Side-chain replacements in a nanobody designed against a Ruegeria DUF6497 protein

The target is a DUF6497 family protein from an unclassified Ruegeria, possibly a single domain of it.

Target sequence: MFSALCSPGLAQSDAPLPVPSGQPVHLDDVLLDNNPGELWVRFRFIAPRIGGTVGRITYDVASKDMEHLCQILAVPYVAEHELQPARVVISLSDRPLEFGDVAPDATQFFEAYRLEQSRCIWEGL

Starting nanobody, numbered sequentially along the chain: QVQLVESGGGSVQPGESLRLSCQASGRDFSDFAVAWYRQAPGKQRELVARIMDTGITNYGDSAWGRFTISRDNTRNTVYLQMTSLNVEDTAVYYCNGLILSLGTDPSQGIYWGRGTQVTVSS

Folding the sequences together gives this model.
């Protein structure tokens, strides 16, 4: 069973969020996934400039933006909502996608983190 | 239980090609997002390429234009075709799998292979 939490001011806002690259990013949705027996909180963002070819934001540039978003948005969110996620997922998409949709021509980047003492630790470490 | 096994590494000369394979056992691979990461000595592990269960791909800057990731779900295998190799591509290449439960969103279950060495030298 999948649950979604919408929080006023953060999860439903389309206001731009500052990130290290300066690209436009806004929060699209926050989803809680606790069906497999542990909580994963998914923060889905729209970042139009990761798509296309000319002058696009590359994965390596965007990965620093995703780490930043985990630290400045996801950490306060889980603290405010008293969540204890096993994993936080930060995803960027170049266009809005419905949860669970397949869009073979969309660009999506994502990384997973665990939270330790209010710090986002990249899962690959 | 899921295991990821990399193969296809080895020693090649600059300009040559190499094909890496990552095969899953213990579970059907079709709902995985699968990635290749690499780690050169003294460097952080970095994304090389990722392929979603839907076929959507991402490439790291170092792989752009030279490497192609593909999947064959009937063989439970993901491939990394590397061309125009240079000495900076020398690294241990790791397969990483994330189980997706709904479309492109990652699910529970993060798996790493043990890595395969790629060495590019004259």
């Amino acid at each position: 069973m999948f649950s979604a939490l919408c929080s006023p001011g953060l999860a439903q806002s389309d206001a731009p969020l500052p990130v290290p690259s300066g690209q436009p990013v806004h929060l699209d949705d926050v989803l809680l996934d606790n069906n497999p027996g542990e909580l994963w909180v998914r923060f889905r963002f729209i970042a139009p400039r990761i798509g296309g070819t000319v002058g696009r934001i590359t994965y390596d540039v965007a990965s620093k933006d995703m780490e930043h978003l985990c630290q400045i948005l996801a950490v306060p969110y889980v603290a405010e909502h008293e969540l204890q996620p096993a994993r936080v997922v930060i995803s960027l998409s170049d266009r809005p996608l419905e949860f669970g949709d397949v869009a073979p021509d969309a660009t999506q980047f994502f990384e997973a983190y665990r939270l330790e003492q209010s710090r986002c630790i990249w899962e690959g470490l | 239980q899921v295991q990821l096994v990399e193969s296809g590494g080895g020693s090649v000369q600059p300009g040559e090609s190499l094909r890496l394979s990552c095969q899953a056992s213990g579970r059907d691979f079709s709902d995985f997002a699968v990635a290749w990461y690499r780690q050169a000595p003294g460097k952080q592990r970095e994304l090389v390429a990722r392929i979603m269960d839907t076929g959507i791909t991402n490439y790291g800057d170092s792989a752009w234009g030279r490497f192609t990731i593909s999947r064959d779900n009937t063989r439970n295998t993901v491939y990394l075709q590397m061309t125009s190799l240079n000495v900076e591509d020398t690294a241990v290449y790791y397969c990483n799998g994330l189980i997706l439960s709904l479309g492109t969103d990652p699910s529970q279950g993060i798996y790493w292979g043990r890595g395969t060495q790629v060495t590019v030298s004259s």

Every structure and binding effect described here is predicted by computation, not measured.

The first variant combines Ala33Ile in CDR1 with Arg50Pro in CDR2, and its predicted affinity is far lower than that of the starting design, which serves as the reference. The variant cannot be placed reliably on the target. In the reference, both residues lie against target Phe110, and Arg50 also hydrogen-bonds to that residue's backbone and to Tyr59 and forms a salt bridge with Glu111. Proline cannot supply these polar interactions, a likely cause of the loss, although the bulkier Ile33 may contribute.

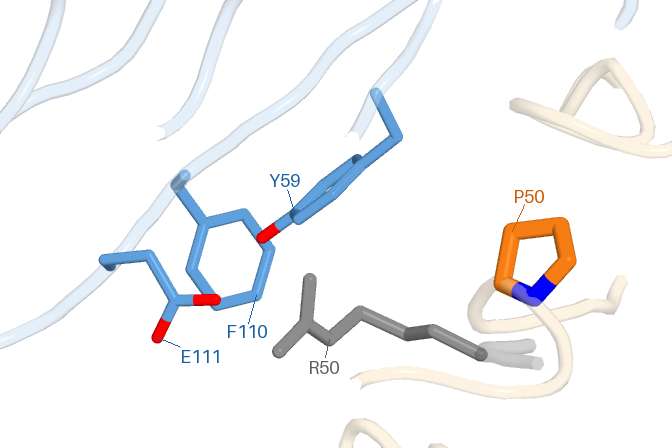
Arg50Pro overlaid on the reference pose beside target Tyr59, Phe110 and Glu111, with the old side chain gray, the new one orange and target residues blue. In every panel, a dashed line is a polar contact in that particular model; the description keeps to bonds found in a majority of the models.

With Asn58Asp in CDR2 and Ile110Arg in CDR3, the modelled interaction gets much weaker, and no dependable binding position emerges. Binder Asn58 normally hydrogen-bonds to the backbone of target Gln108 and touches Phe109, while binder Ile110 rests on Trp40 and Glu123. Aspartate lacks the amide's hydrogen-bond donor, and arginine puts a charge where a hydrophobic group sat. Either could be responsible.

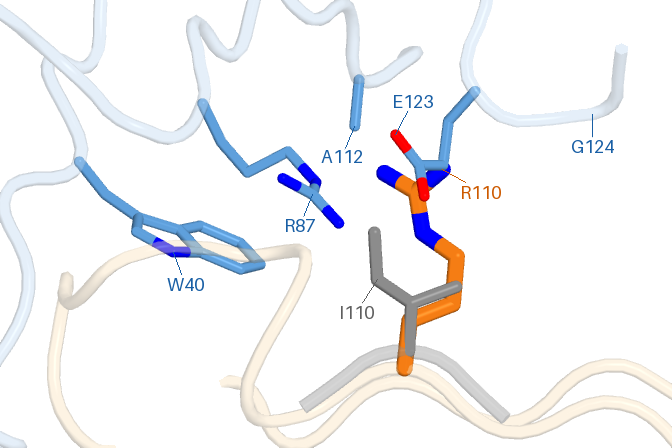
Ile110Arg overlaid on the reference pose near target Trp40, Arg87 and Glu123.

Pairing Asn58His with Thr104Glu in CDR3 is predicted to diminish binding sharply, again leaving the pose uncertain. Binder Thr104 has no stable contact to lose, so suspicion falls on position 58, where a histidine ring may fit poorly against target Gln108 and Phe109. An effect of the added glutamate cannot be excluded.

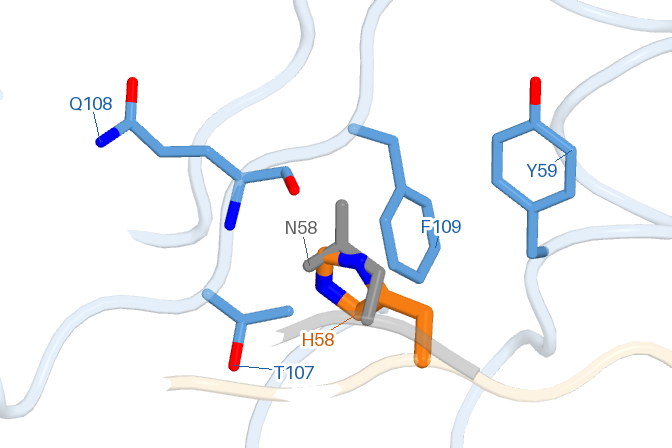
Asn58His with target Tyr59, Gln108 and Phe109.

For the single CDR3 replacement Ser107Lys, the predicted effect is strongly negative. Binder Ser107 makes no persistent contact with the target, and the variant has no trustworthy pose, so the contacts offer no explanation. The serine may help to shape the loop.

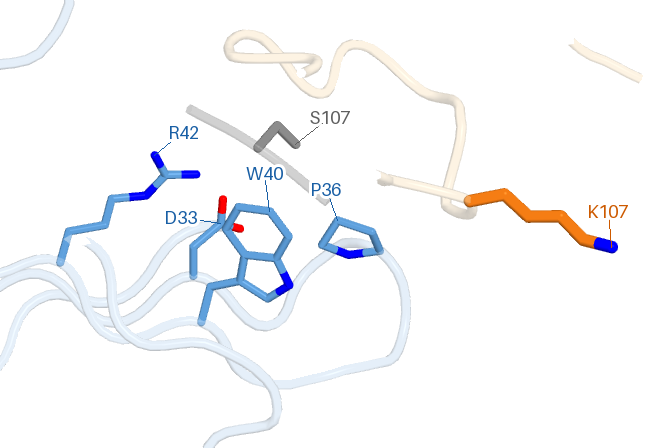
Ser107Lys overlaid on the reference pose near target Asp33, Pro36, Trp40 and Arg42.

Predicted affinity is lower for Ser107Pro with Gln108Glu, both in CDR3. In the reference, binder Gln108 leans on target Trp40, but the variant's placement is too uncertain to show what becomes of this contact. Proline restricts the backbone and glutamate adds a charge, and their effects cannot be separated here.

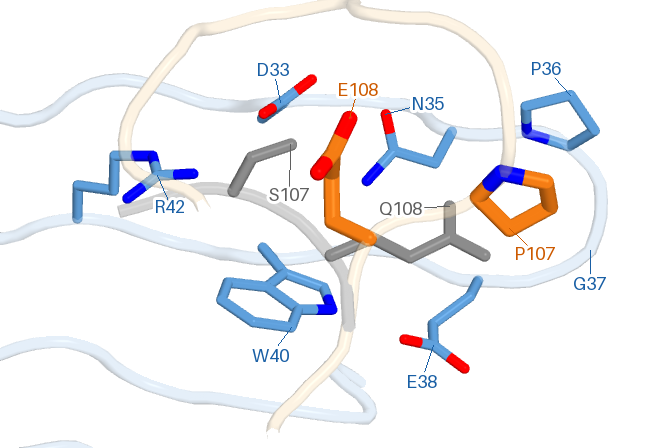
Gln108Glu and Ser107Pro near target Asn35, Pro36, Glu38 and Trp40.

Leu98Phe, alone in CDR3, is predicted to boost binding. The leucine touches only target Phe110, whereas the phenylalanine keeps that contact and also reaches Trp40 and Ala112. A larger aromatic side chain appears to fill this hydrophobic patch more completely, enough to outweigh the loss of the hydrogen bond from binder Arg50 to the backbone of target Phe110. This variant becomes the reference.

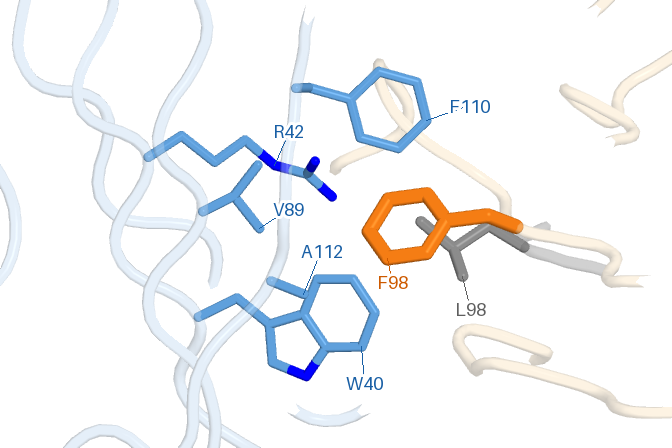
Leu98Phe among target Trp40, Val89, Phe110 and Ala112.

When Ile99Pro and Gln108Glu are added to CDR3, the modelled interaction gets stronger. Binder Ile99 only grazes target Trp40 and Arg42, while Pro99 sits against Trp40. Binder Gln108, which in this reference hydrogen-bonds to the backbone of target Asn35 and touches Asn35, Pro36 and Trp40, gives way to a glutamate with no lasting contact. Elsewhere, binder Arg50 regains its backbone hydrogen bond, and framework Asp61 forms one to the backbone of target Asp60. Proline stacking on tryptophan is a plausible source of the gain, though it is not tested alone. Both replacements pass into the reference.

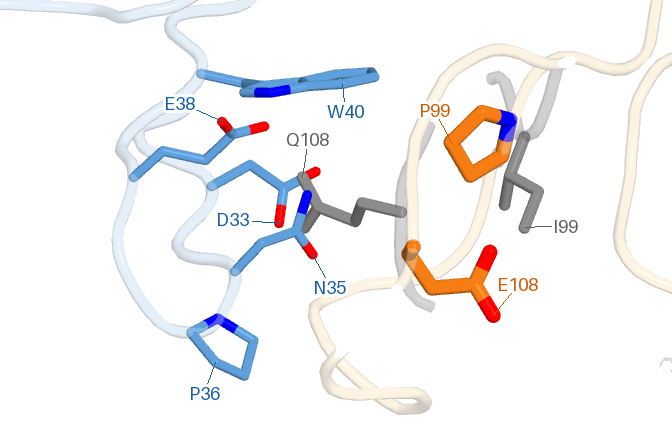
Gln108Glu and Ile99Pro near target Asn35, Pro36 and Trp40.

Arg50Asn makes predicted affinity much lower and leaves the nanobody without a well-defined pose. As a single replacement, it isolates the importance of the arginine. Asparagine is polar, but it is neutral and probably too short to span target Tyr59, Phe110 and Glu111. Together with the proline variant, this suggests that the position needs both reach and positive charge.

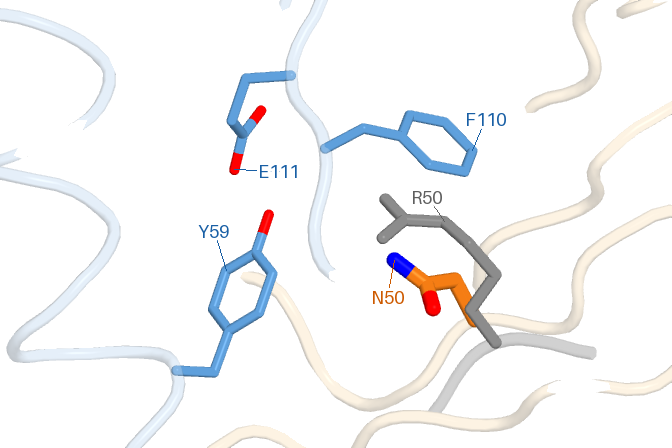
Arg50Asn with target Tyr59, Phe110 and Glu111.

The predicted effect of Gly103Asp, Thr104Pro and Pro106Val, all in CDR3, is positive. A hydrogen bond from the backbone of binder Gly103 to target Asn35 disappears, and Asp103 has no regular partner. Pro104 brushes target Asn34 and Pro36, Val106 brushes Asn35 and Pro36, and binder Leu102 comes to rest on target Phe99. Such light contacts do not readily account for the gain, which may come from a change in loop shape as a glycine is removed and a proline relocated. The three replacements are carried forward together.

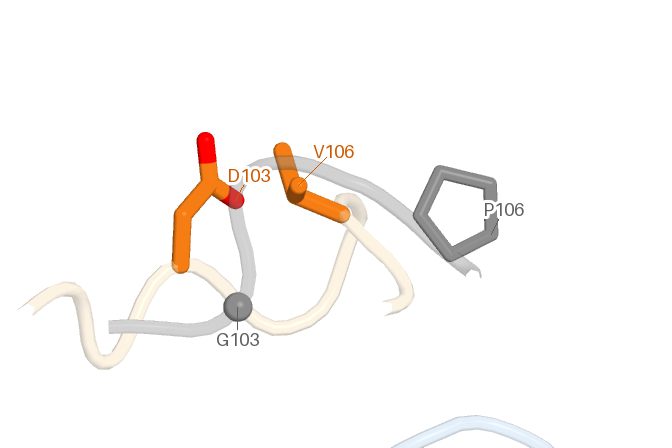
Gly103Asp and Pro106Val, with the previous binder overlaid on the new pose and no target residue near enough to draw.

Gly55Leu in CDR2 with Ser101Arg in CDR3 gives a higher predicted affinity. Position 55 stays clear of the target, and position 101 trades glancing contacts with target Asp33 and Arg42 for equally faint ones with Phe99 and Gly100. The clearer changes are indirect: binder Leu102 moves from target Phe99 onto Asn35 and Trp40, and binder Asn58 gains contact with Tyr59. This repacking may underlie the improvement, but neither replacement can be credited alone. The variant is the new reference.

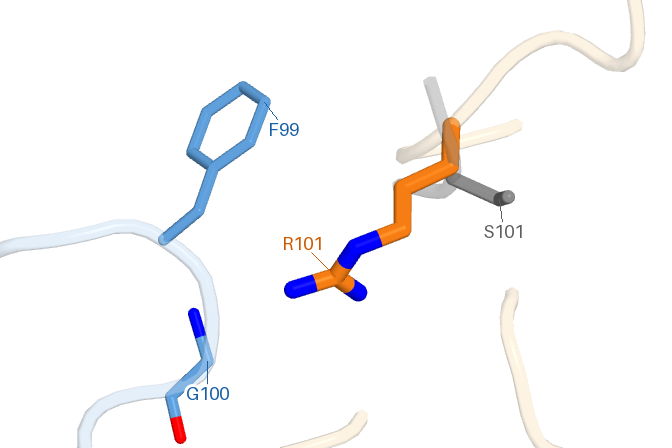
Ser101Arg beside target Phe99 and Gly100.

Together, the CDR3 replacements Leu100Phe, Val106Ala and Ile110Tyr are predicted to diminish binding greatly. Binder Phe100 does make closer contact with target Phe110, and its backbone hydrogen-bonds to Arg42. However, Ala106 loses touch with the target, and Tyr110 retains only Glu123 of the site that isoleucine occupies among Trp40, Arg87 and Glu123. The hydrogen bond from the backbone of binder Glu108 to target Asn35, present in this reference, also goes. The losses seem to outweigh the new packing.

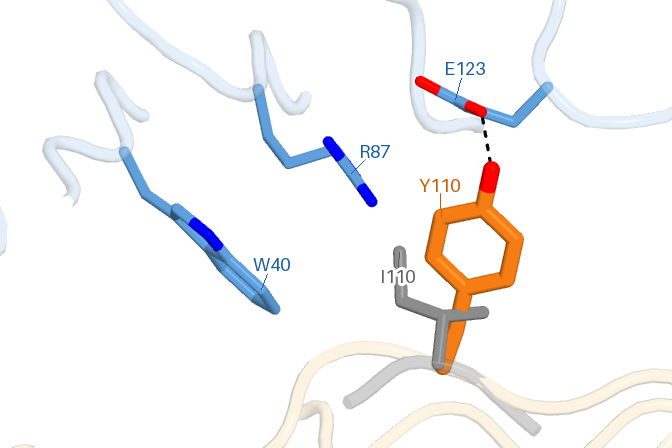
Ile110Tyr with target Trp40, Arg87 and Glu123.

The modelled interaction gets far weaker with Ser107Asp and Glu108Lys. Binder position 107 gives up its light contact with target Asn35 and Pro36, and Lys108 loses the backbone hydrogen bond to Asn35 while only skimming Glu38. Binder Phe98 also leaves target Ala112, Leu102 leaves Asp33, and Asp61 loses a backbone hydrogen bond to Asp60. These scattered losses suggest a shift extending well beyond the replaced residues.

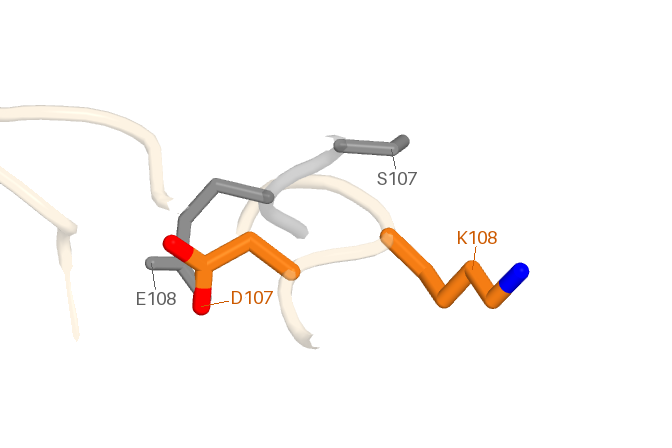
Glu108Lys and Ser107Asp, with the previous binder overlaid on the new pose and no target residue near enough to draw.

Ile56Trp in CDR2 and Asp103Leu in CDR3 have a large negative predicted effect. Binder Ile56 lies on target Ala103 and Gln108, whereas the tryptophan extends along Pro104, Asp105 and Ala106 and hydrogen-bonds to the backbone of Ala106. Leu103 remains peripheral. Although framework Trp112 gains contact with target Trp122, binder Ala33 parts from Phe110, Asn58 parts from Tyr59, and Asp61 loses a backbone hydrogen bond to Asp60. The large ring may win its contacts by displacing the binder from more valuable ones.

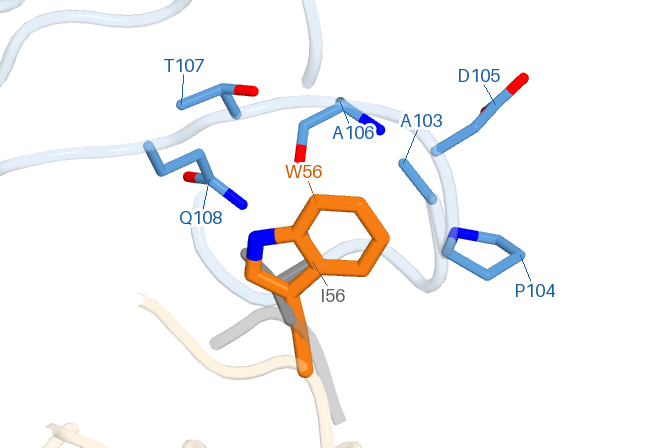
Ile56Trp beside the target segment from Ala103 to Gln108.

Predicted affinity is much lower when Glu108Lys is paired with Ile110Ser. Lys108 loses the backbone hydrogen bond to target Asn35, and the small, polar Ser110 abandons Trp40 and Arg87, scarcely reaching Glu123. Binder Pro99 also comes off Trp40, and framework Tyr37 loses its hydrogen bond to Glu111. New contacts of binder Leu100 with target Phe110 and Leu102 with Glu38 apparently cannot make up for the poorer coverage of Trp40.

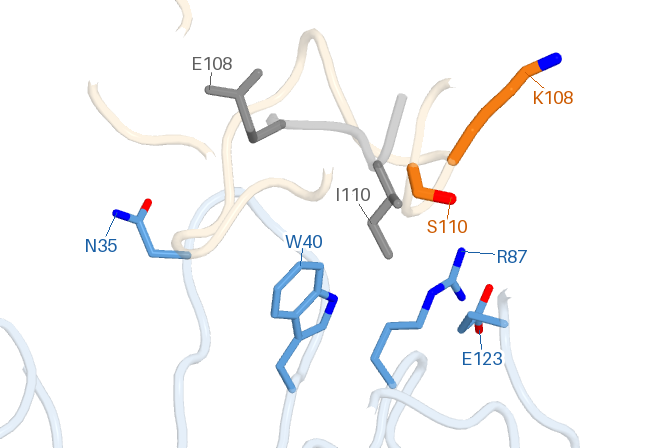
Ile110Ser and Glu108Lys with target Asn35, Trp40, Arg87 and Glu123.

With Ala33Ser, Asp103Pro and Val106Tyr, the modelled interaction gets weaker. Binder Ser33 preserves the contact with target Phe110, but Pro103 and Tyr106 lose their predecessors' faint contacts around target Pro36. Binder Leu102 leaves target Asp33, and the backbone of Glu108 no longer bonds to Asn35. This pattern points toward a disturbed CDR3, without clearing the serine.

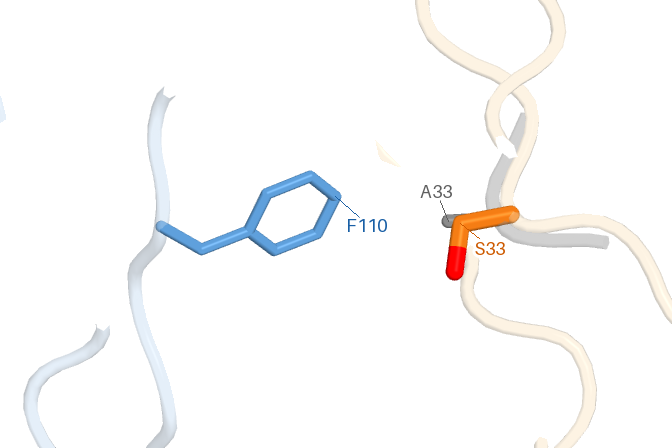
Ala33Ser beside target Phe110.

Val106His, Glu108Arg and Ile110Val are jointly predicted to diminish binding by a wide margin. Binder His106 only grazes target Pro36, and Arg108 loses the backbone hydrogen bond to Asn35. Val110, just one carbon smaller than isoleucine, keeps target Arg87 but not Trp40 or Glu123. Binder Leu100 again gains contact with target Phe110, to no net benefit. The shortened side chain may matter, though the other replacements could equally explain the result.

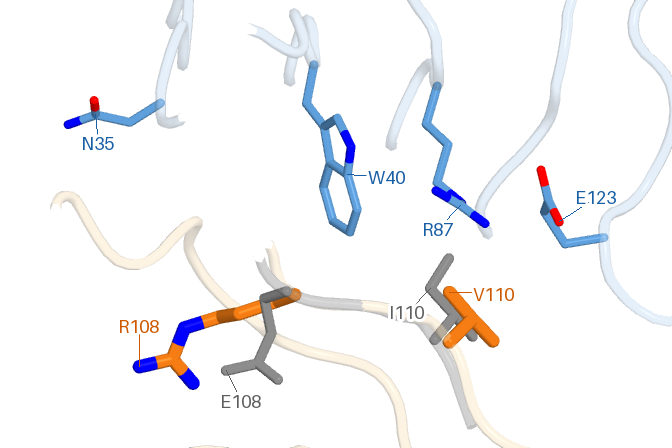
Ile110Val and Glu108Arg with target Asn35, Trp40, Arg87 and Glu123.

For Pro99Glu, Glu108Ala and Ile110Arg, the predicted effect is strongly negative, and no credible pose remains. Binder Pro99 and Ile110 both rest on target Trp40 in the reference, and both become charged here, which probably suits that aromatic surface poorly. Position 108, whose backbone bonds to target Asn35 in the reference, may also play a part.

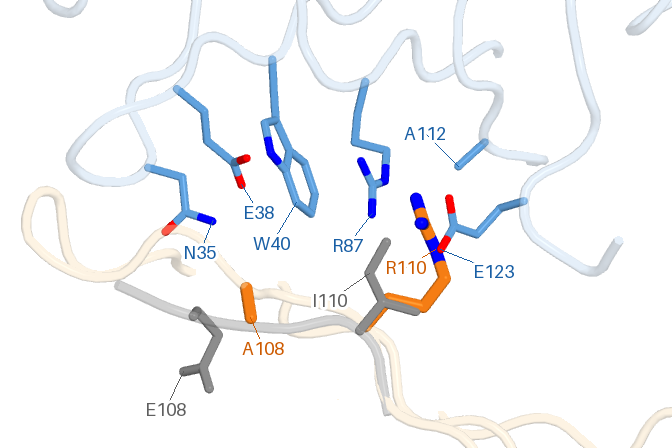
Ile110Arg and Glu108Ala overlaid on the reference pose near target Asn35, Trp40, Arg87 and Glu123.

The best design overall is therefore the reference established by Gly55Leu and Ser101Arg, which also carries Leu98Phe, Ile99Pro, Gly103Asp, Thr104Pro, Pro106Val and Gln108Glu. Its predicted affinity is far higher than that of the starting nanobody, and its interface is modelled with confidence.

Final sequence: QVQLVESGGGSVQPGESLRLSCQASGRDFSDFAVAWYRQAPGKQRELVARIMDTLITNYGDSAWGRFTISRDNTRNTVYLQMTSLNVEDTAVYYCNGFPLRLDPDVSEGIYWGRGTQVTVSS

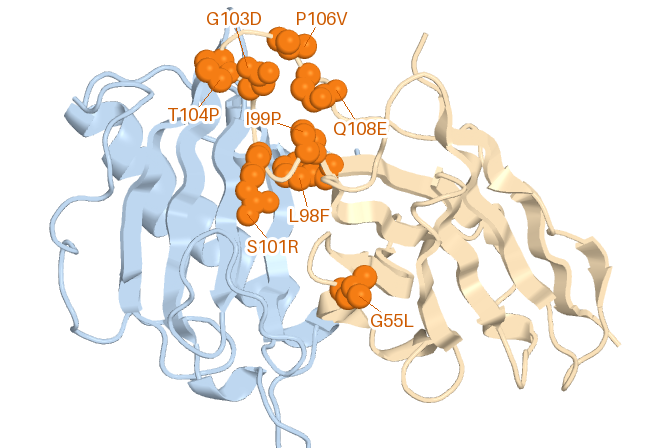
The final complex, with the target pale blue, the binder pale orange and side chains that differ from the start shown as orange spheres.

The predictions favor a binder that covers the target's hydrophobic strand surface while keeping a polar anchor beside it. Single replacements give the firmest support to arginine at binder position 50, engaging target Tyr59, Phe110 and Glu111, and to phenylalanine at 98, which in the final design contacts Trp40, Val89, Phe110 and Ala112. Combined replacements suggest nonpolar residues around Trp40, namely binder Pro99, Leu102 and Ile110, along with a small residue at 33, isoleucine at 56 and asparagine at 58. The framework contributes throughout, with binder Tyr37 and Arg45 on target Trp122, Leu47 on Tyr59, Asp61 on Thr58 and Trp64 on Arg56, although these positions are never varied.

The predictions disfavor shortening and neutralizing Arg50, and placing lysine at binder position 107, where serine is preferred despite its minimal contact. Variants with a charged, smaller or aromatic residue at 110, a basic residue at 108 or tryptophan at 56 also fare badly, always in company with other replacements. New contacts at the rim appear to be worth little when they come at the cost of packing on target Trp40 and Phe110.